# Nanobody mutations against the aspartate carbamoyltransferase regulatory chain

Target, the allosteric domain protein of this chain: MLTVDEILNGVVIDHITAGTGLGLYHMMELEKLHDASVALLQNVRSQKSGKKDIIKIEGDVSKLNFDILGYLDPKITITVIENGHIVNKIRPKQPQRLVNVIKCTNPRCVTSIEEGCDHIFTLTPSGRYRCVYCEQEFRVKP

Starting nanobody, numbered sequentially: DVQLVESGGGLVQPGGSLRLSCAASESIAGYLVMAWYRQGPGEQRELVAVISNQGETNYADSVKGRFTISRDNAKNMVYLLMSNLRPEDTAVYYCNRNSSGPWGQGTQVTVSS

Here is the predicted structure of the unmutated complex.
Amino acid sequence: MLTVDEILNGVVIDHITAGTGLGLYHMMELEKLHDASVALLQNVRSQKSGKKDIIKIEGDVSKLNFDILGYLDPKITITVIENGHIVNKIRPKQPQRLVNVIKCTNPRCVTSIEEGCDHIFTLTPSGRYRCVYCEQEFRVKP
Amino acid sequence: DVQLVESGGGLVQPGGSLRLSCAASESIAGYLVMAWYRQGPGEQRELVAVISNQGETNYADSVKGRFTISRDNAKNMVYLLMSNLRPEDTAVYYCNRNSSGPWGQGTQVTVSS
């Protein structure tokens, strides 16, 4: 059994789809948090889905971009902890619009032809993101 | 470092209302949470209200139903609407993204009959 200390100040990123936590760790650039302690727990039991991944971060998380979580896995919850107490729980929502979060891969898109174009996507009713220029739809996985 | 300027405090009678404002020197849109804290005479600073970047709120039990936190990312402002104020709400009120600082000067709220 793995034992991980309780978080005093930081966040718990919970209900991560099992097997995707390491990818999320890298996409959030958590390896660059030199002043924080980060633990990744893989394949732990979940009442909701049988299995999940969890990321625990002890330290200052104010510079992290959590908006990508709603894009990647809308079932994720973020528990904010201060002085050992839960102060907030957050369910990130899928953003309606992504700017330079993902790149359009259509070689005929203006963003592939012209340098300096922003890569802009809008959320469709199907839950995919559509490039505003070429209208191709994409899924991105961790 | 972010600079935080709290305002809107004052002297008010019990049962009154005040709206506190917090202006930040940099964008708050990316901060996971913004919060209001308060420190009464001889007391430690305590969390009063928190609001996430998704609009989820949480309140200390002592202020639930009386206080409302909000944030306006376009104006780079955080607010605390305080209603039905009581003498125990007397404190210096601070805003921040966490409890570790740095802190502004705060804004004094005094509830006295």
């Amino acid at each position: 059994m793995l034992t991980v200390d309780e978080i005093l100040n930081g966040v718990v990123i919970d209900h991560i789809t099992a097997g995707t936590g390491l990818g999320l760790y890298h996409m959030m650039e958590l390896e660059k948090l030199h002043d924080a302690s980060v633990a990744l727990l893989q394949n732990v039991r979940s009442q909701k889905s049988g299995k999940k991944d969890i990321i625990k971060i002890e330290g200052d998380v104010s510079k992290l971009n959590f908006d990508i979580l709603g894009y990647l896995d809308p079932k994720i919850t973020i528990t904010v902890i201060e002085n050992g107490h839960i102060v907030n729980k957050i369910r990130p929502k899928q953003p309606q619009r992504l700017v330079n979060v993902i790149k359009c891969t259509n070689p005929r898109c203006v963003t592939s032809i012209e340098e300096g174009c922003d890569h802009i996507f809008t959320l469709t009713p199907s839950g995919r993101y559509r490039c505003v220029y070429c209208e191709q739809e994409f899924r991105v996985k961790p | 470092d972010v600079q935080l300027v709290e305002s809107g405090g004052g002297l008010v009678q019990p049962g009154g209302s005040l709206r506190l404002s917090c202006a930040a020197s940099e964008s708050i849109a990316g901060y996971l949470v913004m919060a209001w804290y308060r420190q009464g005479p001889g007391e430690q600073r305590e969390l009063v209200a928190v609001i996430s970047n998704q609009g989820e709120t949480n309140y200390a039990d002592s202020v639930k139903g009386r206080f409302t936190i909000s944030r306006d990312n376009a104006k780079n402002m955080v607010y605390l609407l305080m209603s039905n104020l009581r003498p125990e709400d007397t404190a210096v009120y601070y805003c921040n993204r966490n409890s570790s600082g740095p802190w502004g000067q705060g804004t004094q709220v005094t509830v006295s009959s």

All structures and binding outcomes are predicted from modelled interfaces, not measured.

## Y to F at position 31, N to S at 58, S to D at 99

How does this candidate stack up against the parent sequence, the best nanobody so far? Far behind on predicted binding. In the parent, Y31 rests against target S62, N58 hydrogen-bonds to the target's V87 backbone, and S99 grazes target E82. The candidate cannot be placed reliably, though D99 might repel E82.

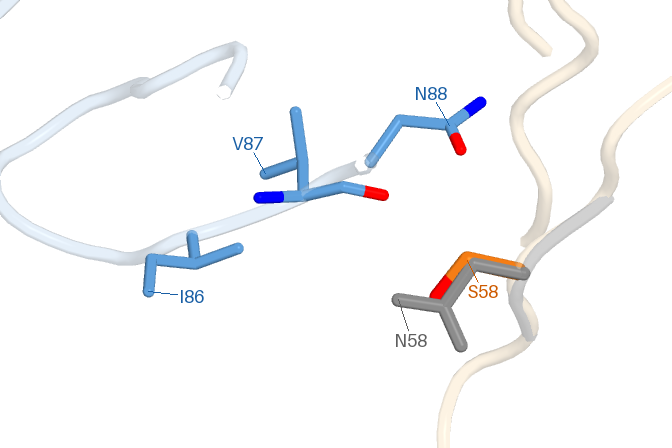
N to S at 58, overlaid on the parent pose near target V87, with the old side chain gray, the new orange and target residues blue. Here and below, any dashes link polar atoms that lie close in one sampled model; a bond that most other predictions lack is treated as absent in the text.

## Q to D at position 54, T to A at 57, N to S at 98

Would dropping this candidate mean missing a better binder? No, predicted binding falls sharply. The parent's Q54 in CDR2 lies against target I90 and P92, which a short, charged aspartate may cover poorly. Without a dependable pose, the cause stays open.

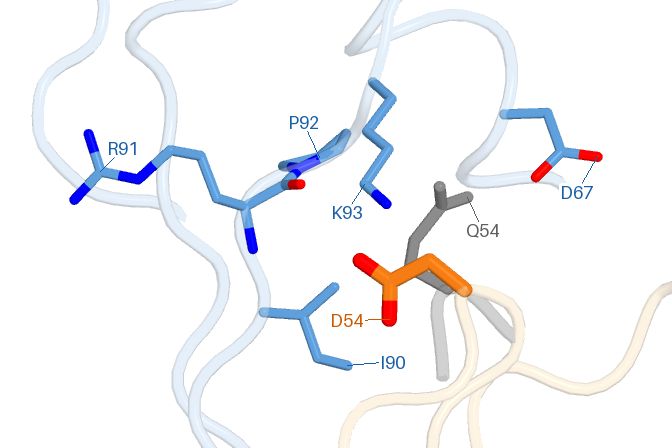
Q to D at 54, overlaid on the parent pose near target I90 and P92.

## Y to R at position 31, S to H at 52, N to W at 98

What do these mutations do to complex formation? It is predicted to be strongly disfavoured. The parent's small S52 sits against target I90, while N98 skims target D60 and E82. Larger rings could crowd either spot, but the candidate's placement is uncertain.

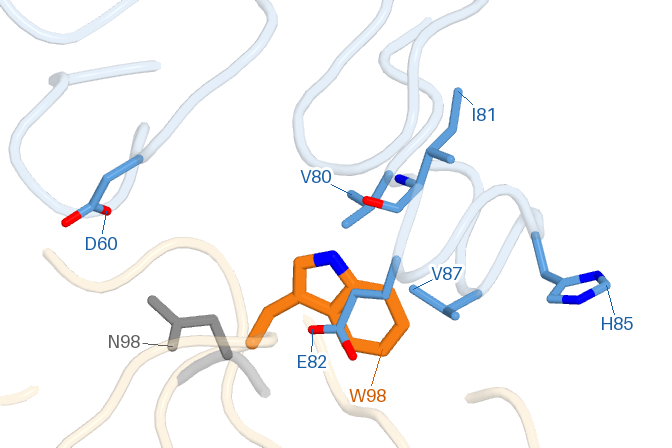
N to W at 98, overlaid on the parent pose near target D60 and E82.

## G to N at position 30, V to F at 33, Q to D at 54

Would this candidate outcompete the parent for the target? No, it is expected to lose badly. The parent's V33 lightly meets target V80, N88 and I90, where phenylalanine may not fit. Aspartate again replaces Q54, and no trustworthy pose separates the effects.

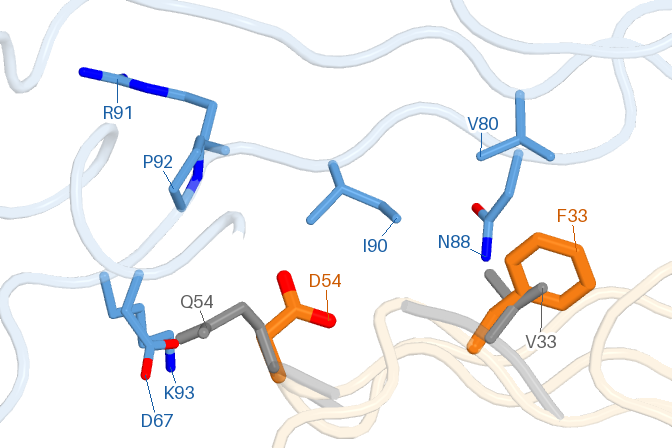
Q to D at 54 and V to F at 33, near target V80, I90 and P92.

## A to S at position 29, Q to D at 54, N to I at 98

Is this candidate the better binder? No, it is predicted to be worse, and its position is unresolved. The parent's A29 makes no lasting contact. Every candidate carrying D54 loses, casting suspicion on aspartate beside target I90 and P92, although it is never tested alone.

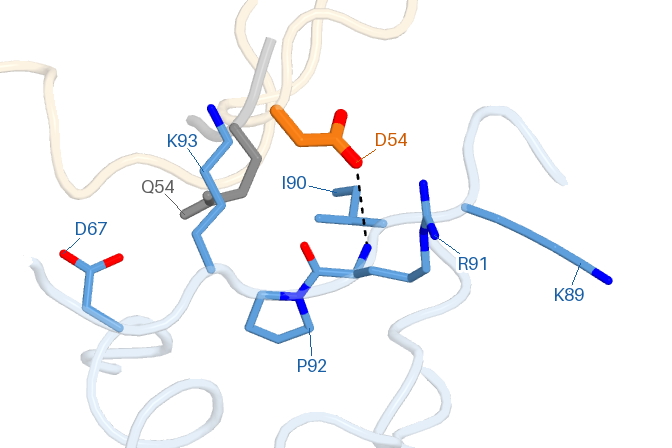
Q to D at 54, near target I90, P92 and K93.

## Y to F at position 31, N to G at 53, S to Q at 99

Do these mutations damage binding? Yes, severely, according to the prediction. Phenylalanine removes the Y31 hydroxyl near target S62, glycine may loosen CDR2, and glutamine needs more room beside target E82. With no settled pose, these remain possibilities.

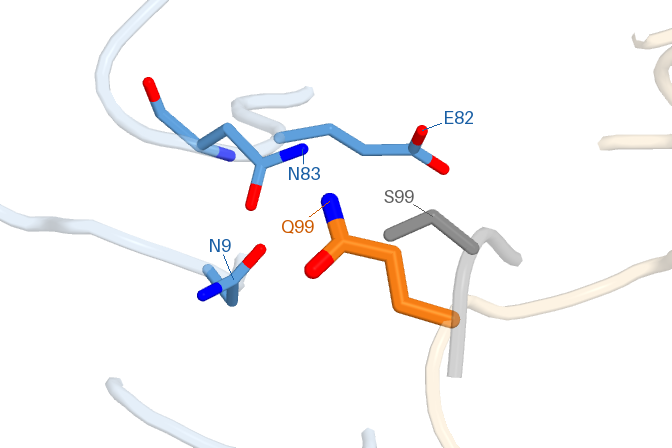
S to Q at 99, overlaid on the parent pose near target N9, E82 and N83.

## V to T at position 33, V to A at 50, R to Y at 97

How does this candidate compare with the parent? Predicted binding is roughly level, so the parent stays. Y97 still leans on target S62 but lacks arginine's hydrogen bond. A50 meets target V87 as well as N88, and T33 remains peripheral.

Elsewhere, nanobody S99 gains hydrogen bonds to target E82 and N58 settles against N88, while Q54 leaves I90. Gains and losses may cancel.

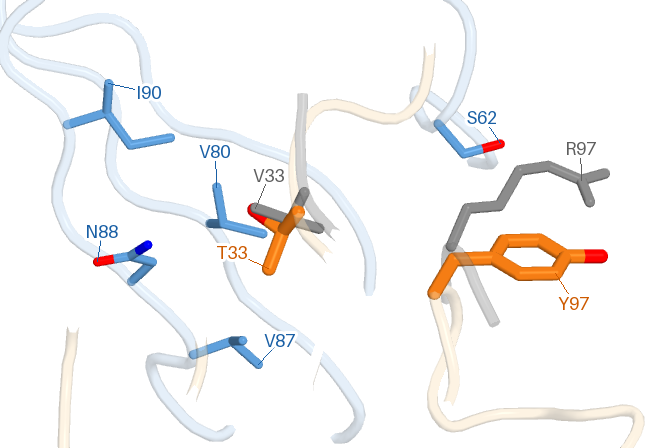
V to T at 33 and R to Y at 97, near target S62, V80 and I90.

## L to S at position 32, R to S at 97, S to T at 99

Would discarding this candidate cost us a better binder? No, modelled binding is much weaker. The parent's L32 in CDR1 covers a hydrophobic patch of target F66, I78, V80 and I90. Small, polar serine probably cannot replace it, though no credible pose confirms this.

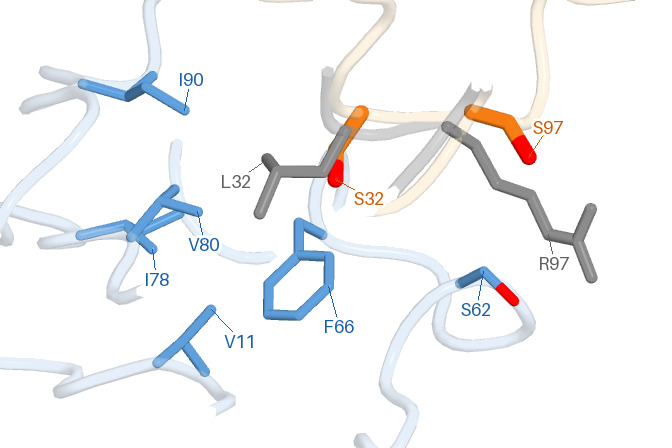
L to S at 32 and R to S at 97, overlaid on the parent pose near target S62, F66 and V80.

## Y to N at position 31, N to F at 53, R to E at 97

How should complex formation respond? It is predicted to suffer greatly. The parent's Y31 and R97 both contact target S62; the candidate removes one's ring and reverses the other's charge. Its placement is too doubtful to show which mutation matters.

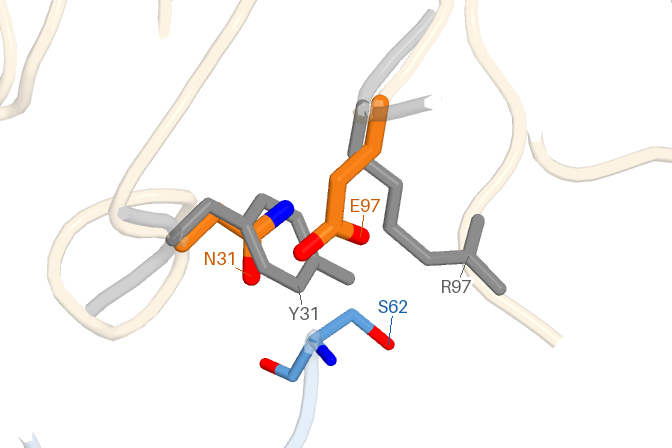
R to E at 97 and Y to N at 31, overlaid on the parent pose near target S62.

## V to L at position 33, N to L at 98, S to T at 99

Could this candidate beat the parent to the target? No, it is expected to trail far behind, with no clear binding position. All three original side chains touch the target only lightly, so the parent's contacts do not explain the loss.

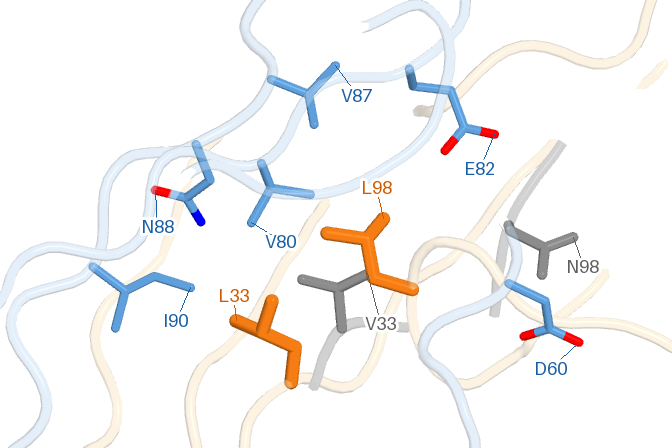
V to L at 33 and N to L at 98, near target D60, V80 and E82.

## Q to I at position 54, N to I at 58, S to N at 99

Is this one predicted to bind better? No, far worse. Unlike the parent's N58, isoleucine has no side-chain group to hydrogen-bond with the target's V87 backbone. That may contribute, but the candidate cannot be positioned with confidence.

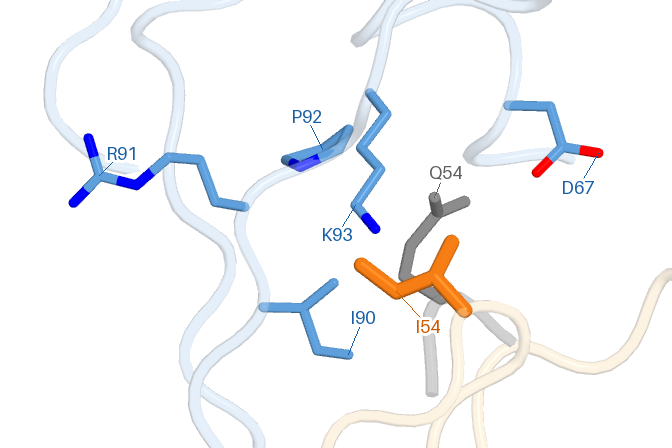
Q to I at 54, overlaid on the parent pose near target I90 and P92.

## S to T at position 52, N to S at 53, N to V at 98

Does binding suffer here? Yes, the predicted loss is large. Threonine adds a methyl where the parent's S52 meets target I90, and valine removes a polar group near target D60 and E82. No reliable pose shows whether either is responsible.

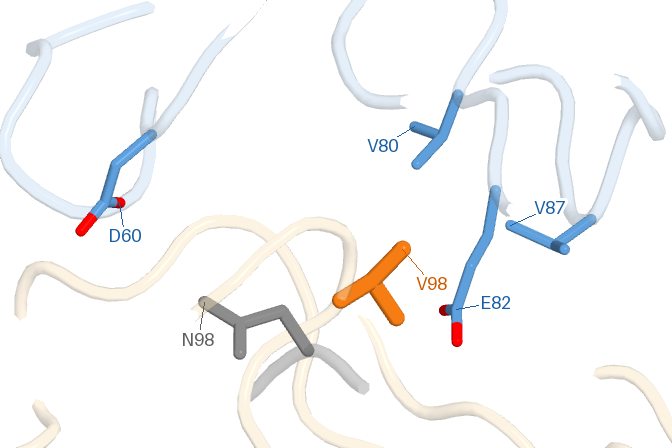
N to V at 98, near target D60, V80 and E82.

## Y to F at position 31, N to Q at 98, S to Y at 99

Where does this candidate stand against the parent? Behind it on predicted binding. Y99 presses against target N9 and E82, which serine only brushed, and Q98 stays marginal. However, F31 largely withdraws from target S62, and nanobody E56 loses its packing against I90. The added contact apparently fails to compensate.

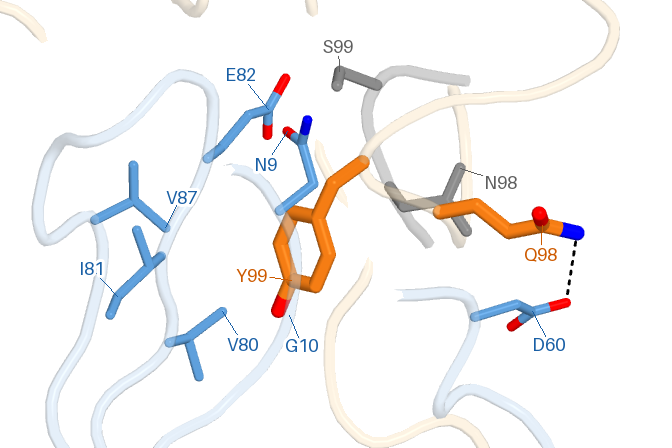
S to Y at 99 and N to Q at 98, near target N9, D60 and E82.

## Q to Y at position 54, E to L at 56, S to Q at 99

Would leaving this candidate out forfeit a better binder? No, computed binding drops steeply. The parent's Q54 and E56 both lie against target I90, and E56 makes a backbone hydrogen bond to target N88. More hydrophobic replacements may suit this stretch poorly, but their contacts cannot be established.

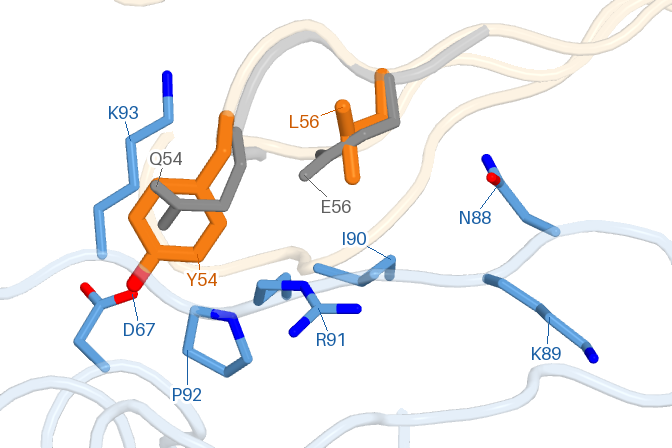
Q to Y at 54 and E to L at 56, overlaid on the parent pose near target N88, I90 and P92.

## V to T at position 50, N to S at 58, R to H at 97

What happens to complex formation? It is predicted to be favoured, and this candidate becomes the parent sequence. Where V50 simply rested on target N88, T50 hydrogen-bonds to N88 and the V87 backbone, and packs against V87. S58 preserves the other bond to that backbone.

H97 gives up arginine's bond to target S62, and nanobody Q54 loses contact with P92. Threonine's hydroxyl plausibly outweighs these losses by satisfying the target strand's polar groups, although its effect is not isolated.

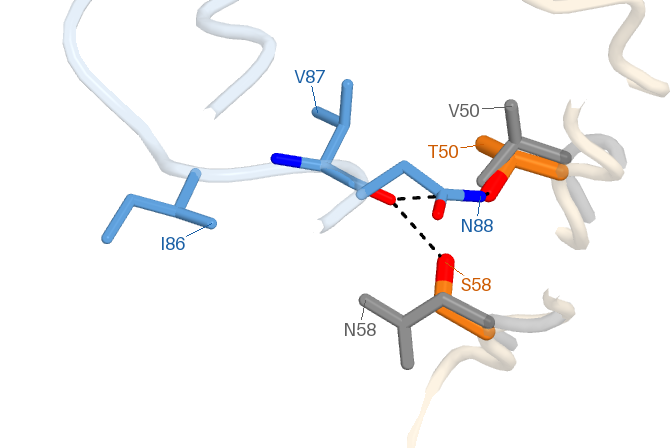
V to T at 50 and N to S at 58, near target I86, V87 and N88.

## T to S at position 50, E to Q at 56, S to N at 58

Would this candidate outcompete the new parent? Yes, it is predicted to, and it takes over as the parent sequence. S50 keeps threonine's contacts, suggesting the methyl is dispensable. The restored N58 holds the target's V87 backbone and adds packing against N88.

Q56 retains glutamate's backbone bond to target N88, lies against I90 and R91, and hydrogen-bonds to the R91 backbone, perhaps because its amide can donate where a carboxylate cannot. Nanobody S99 gains bonds to target E82, while Q54 trades I90 for P92. The credit is not separable among these mutations.

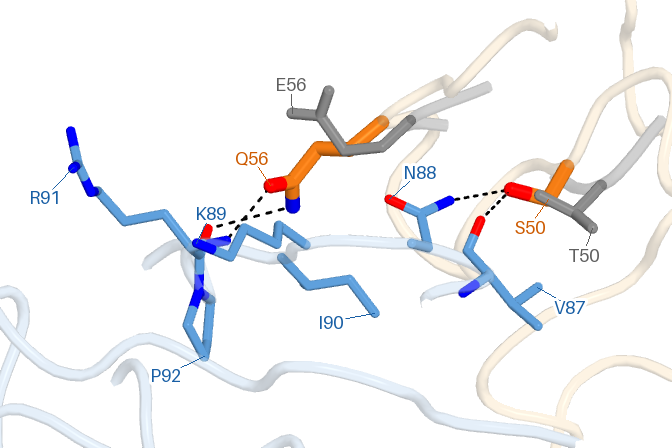
E to Q at 56 and T to S at 50, near target V87, N88, I90 and R91.

## The resulting nanobody

That last candidate is the best overall: DVQLVESGGGLVQPGGSLRLSCAASESIAGYLVMAWYRQGPGEQRELVASISNQGQTNYADSVKGRFTISRDNAKNMVYLLMSNLRPEDTAVYYCNHNSSGPWGQGTQVTVSS

It carries V to S at position 50, E to Q at 56 and R to H at 97. It is predicted to bind far better than the start, with moderate confidence in the interface.

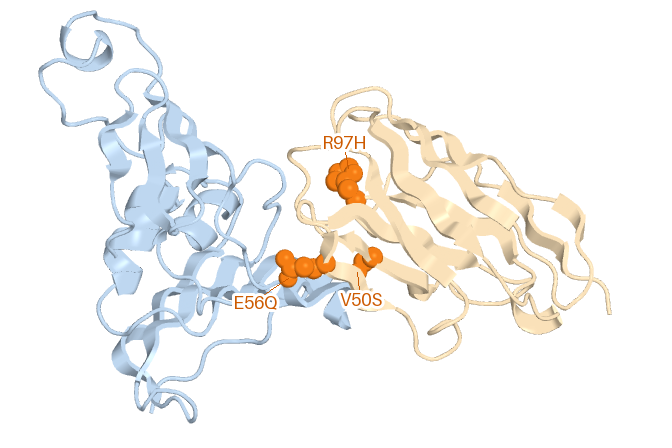
The final complex, with the target pale blue, the nanobody pale orange and side chains that differ from the start as orange spheres.

## What this target wants

The predictions favor polar CDR2 side chains along target residues V87 to K93: a small hydroxyl at 50, asparagine or serine at 58, and glutamine at 54 and 56. Each can hydrogen-bond to the target's backbone.

They also favor keeping hydrophobic L32 against target F66, V80 and I90, with V33 on V80, framework L47 on V87 and small S52 on I90. Nanobody Y31 covers target S62, while framework Y37 and CDR3 S99 hydrogen-bond to target E82. Arginine at 97 appears dispensable.

They argue against aspartate at 54, polar replacement of L32, and changes at 31, 98 or 99. Every candidate with such a mutation is predicted to bind worse, but each carries other mutations too, so these cautions remain tentative.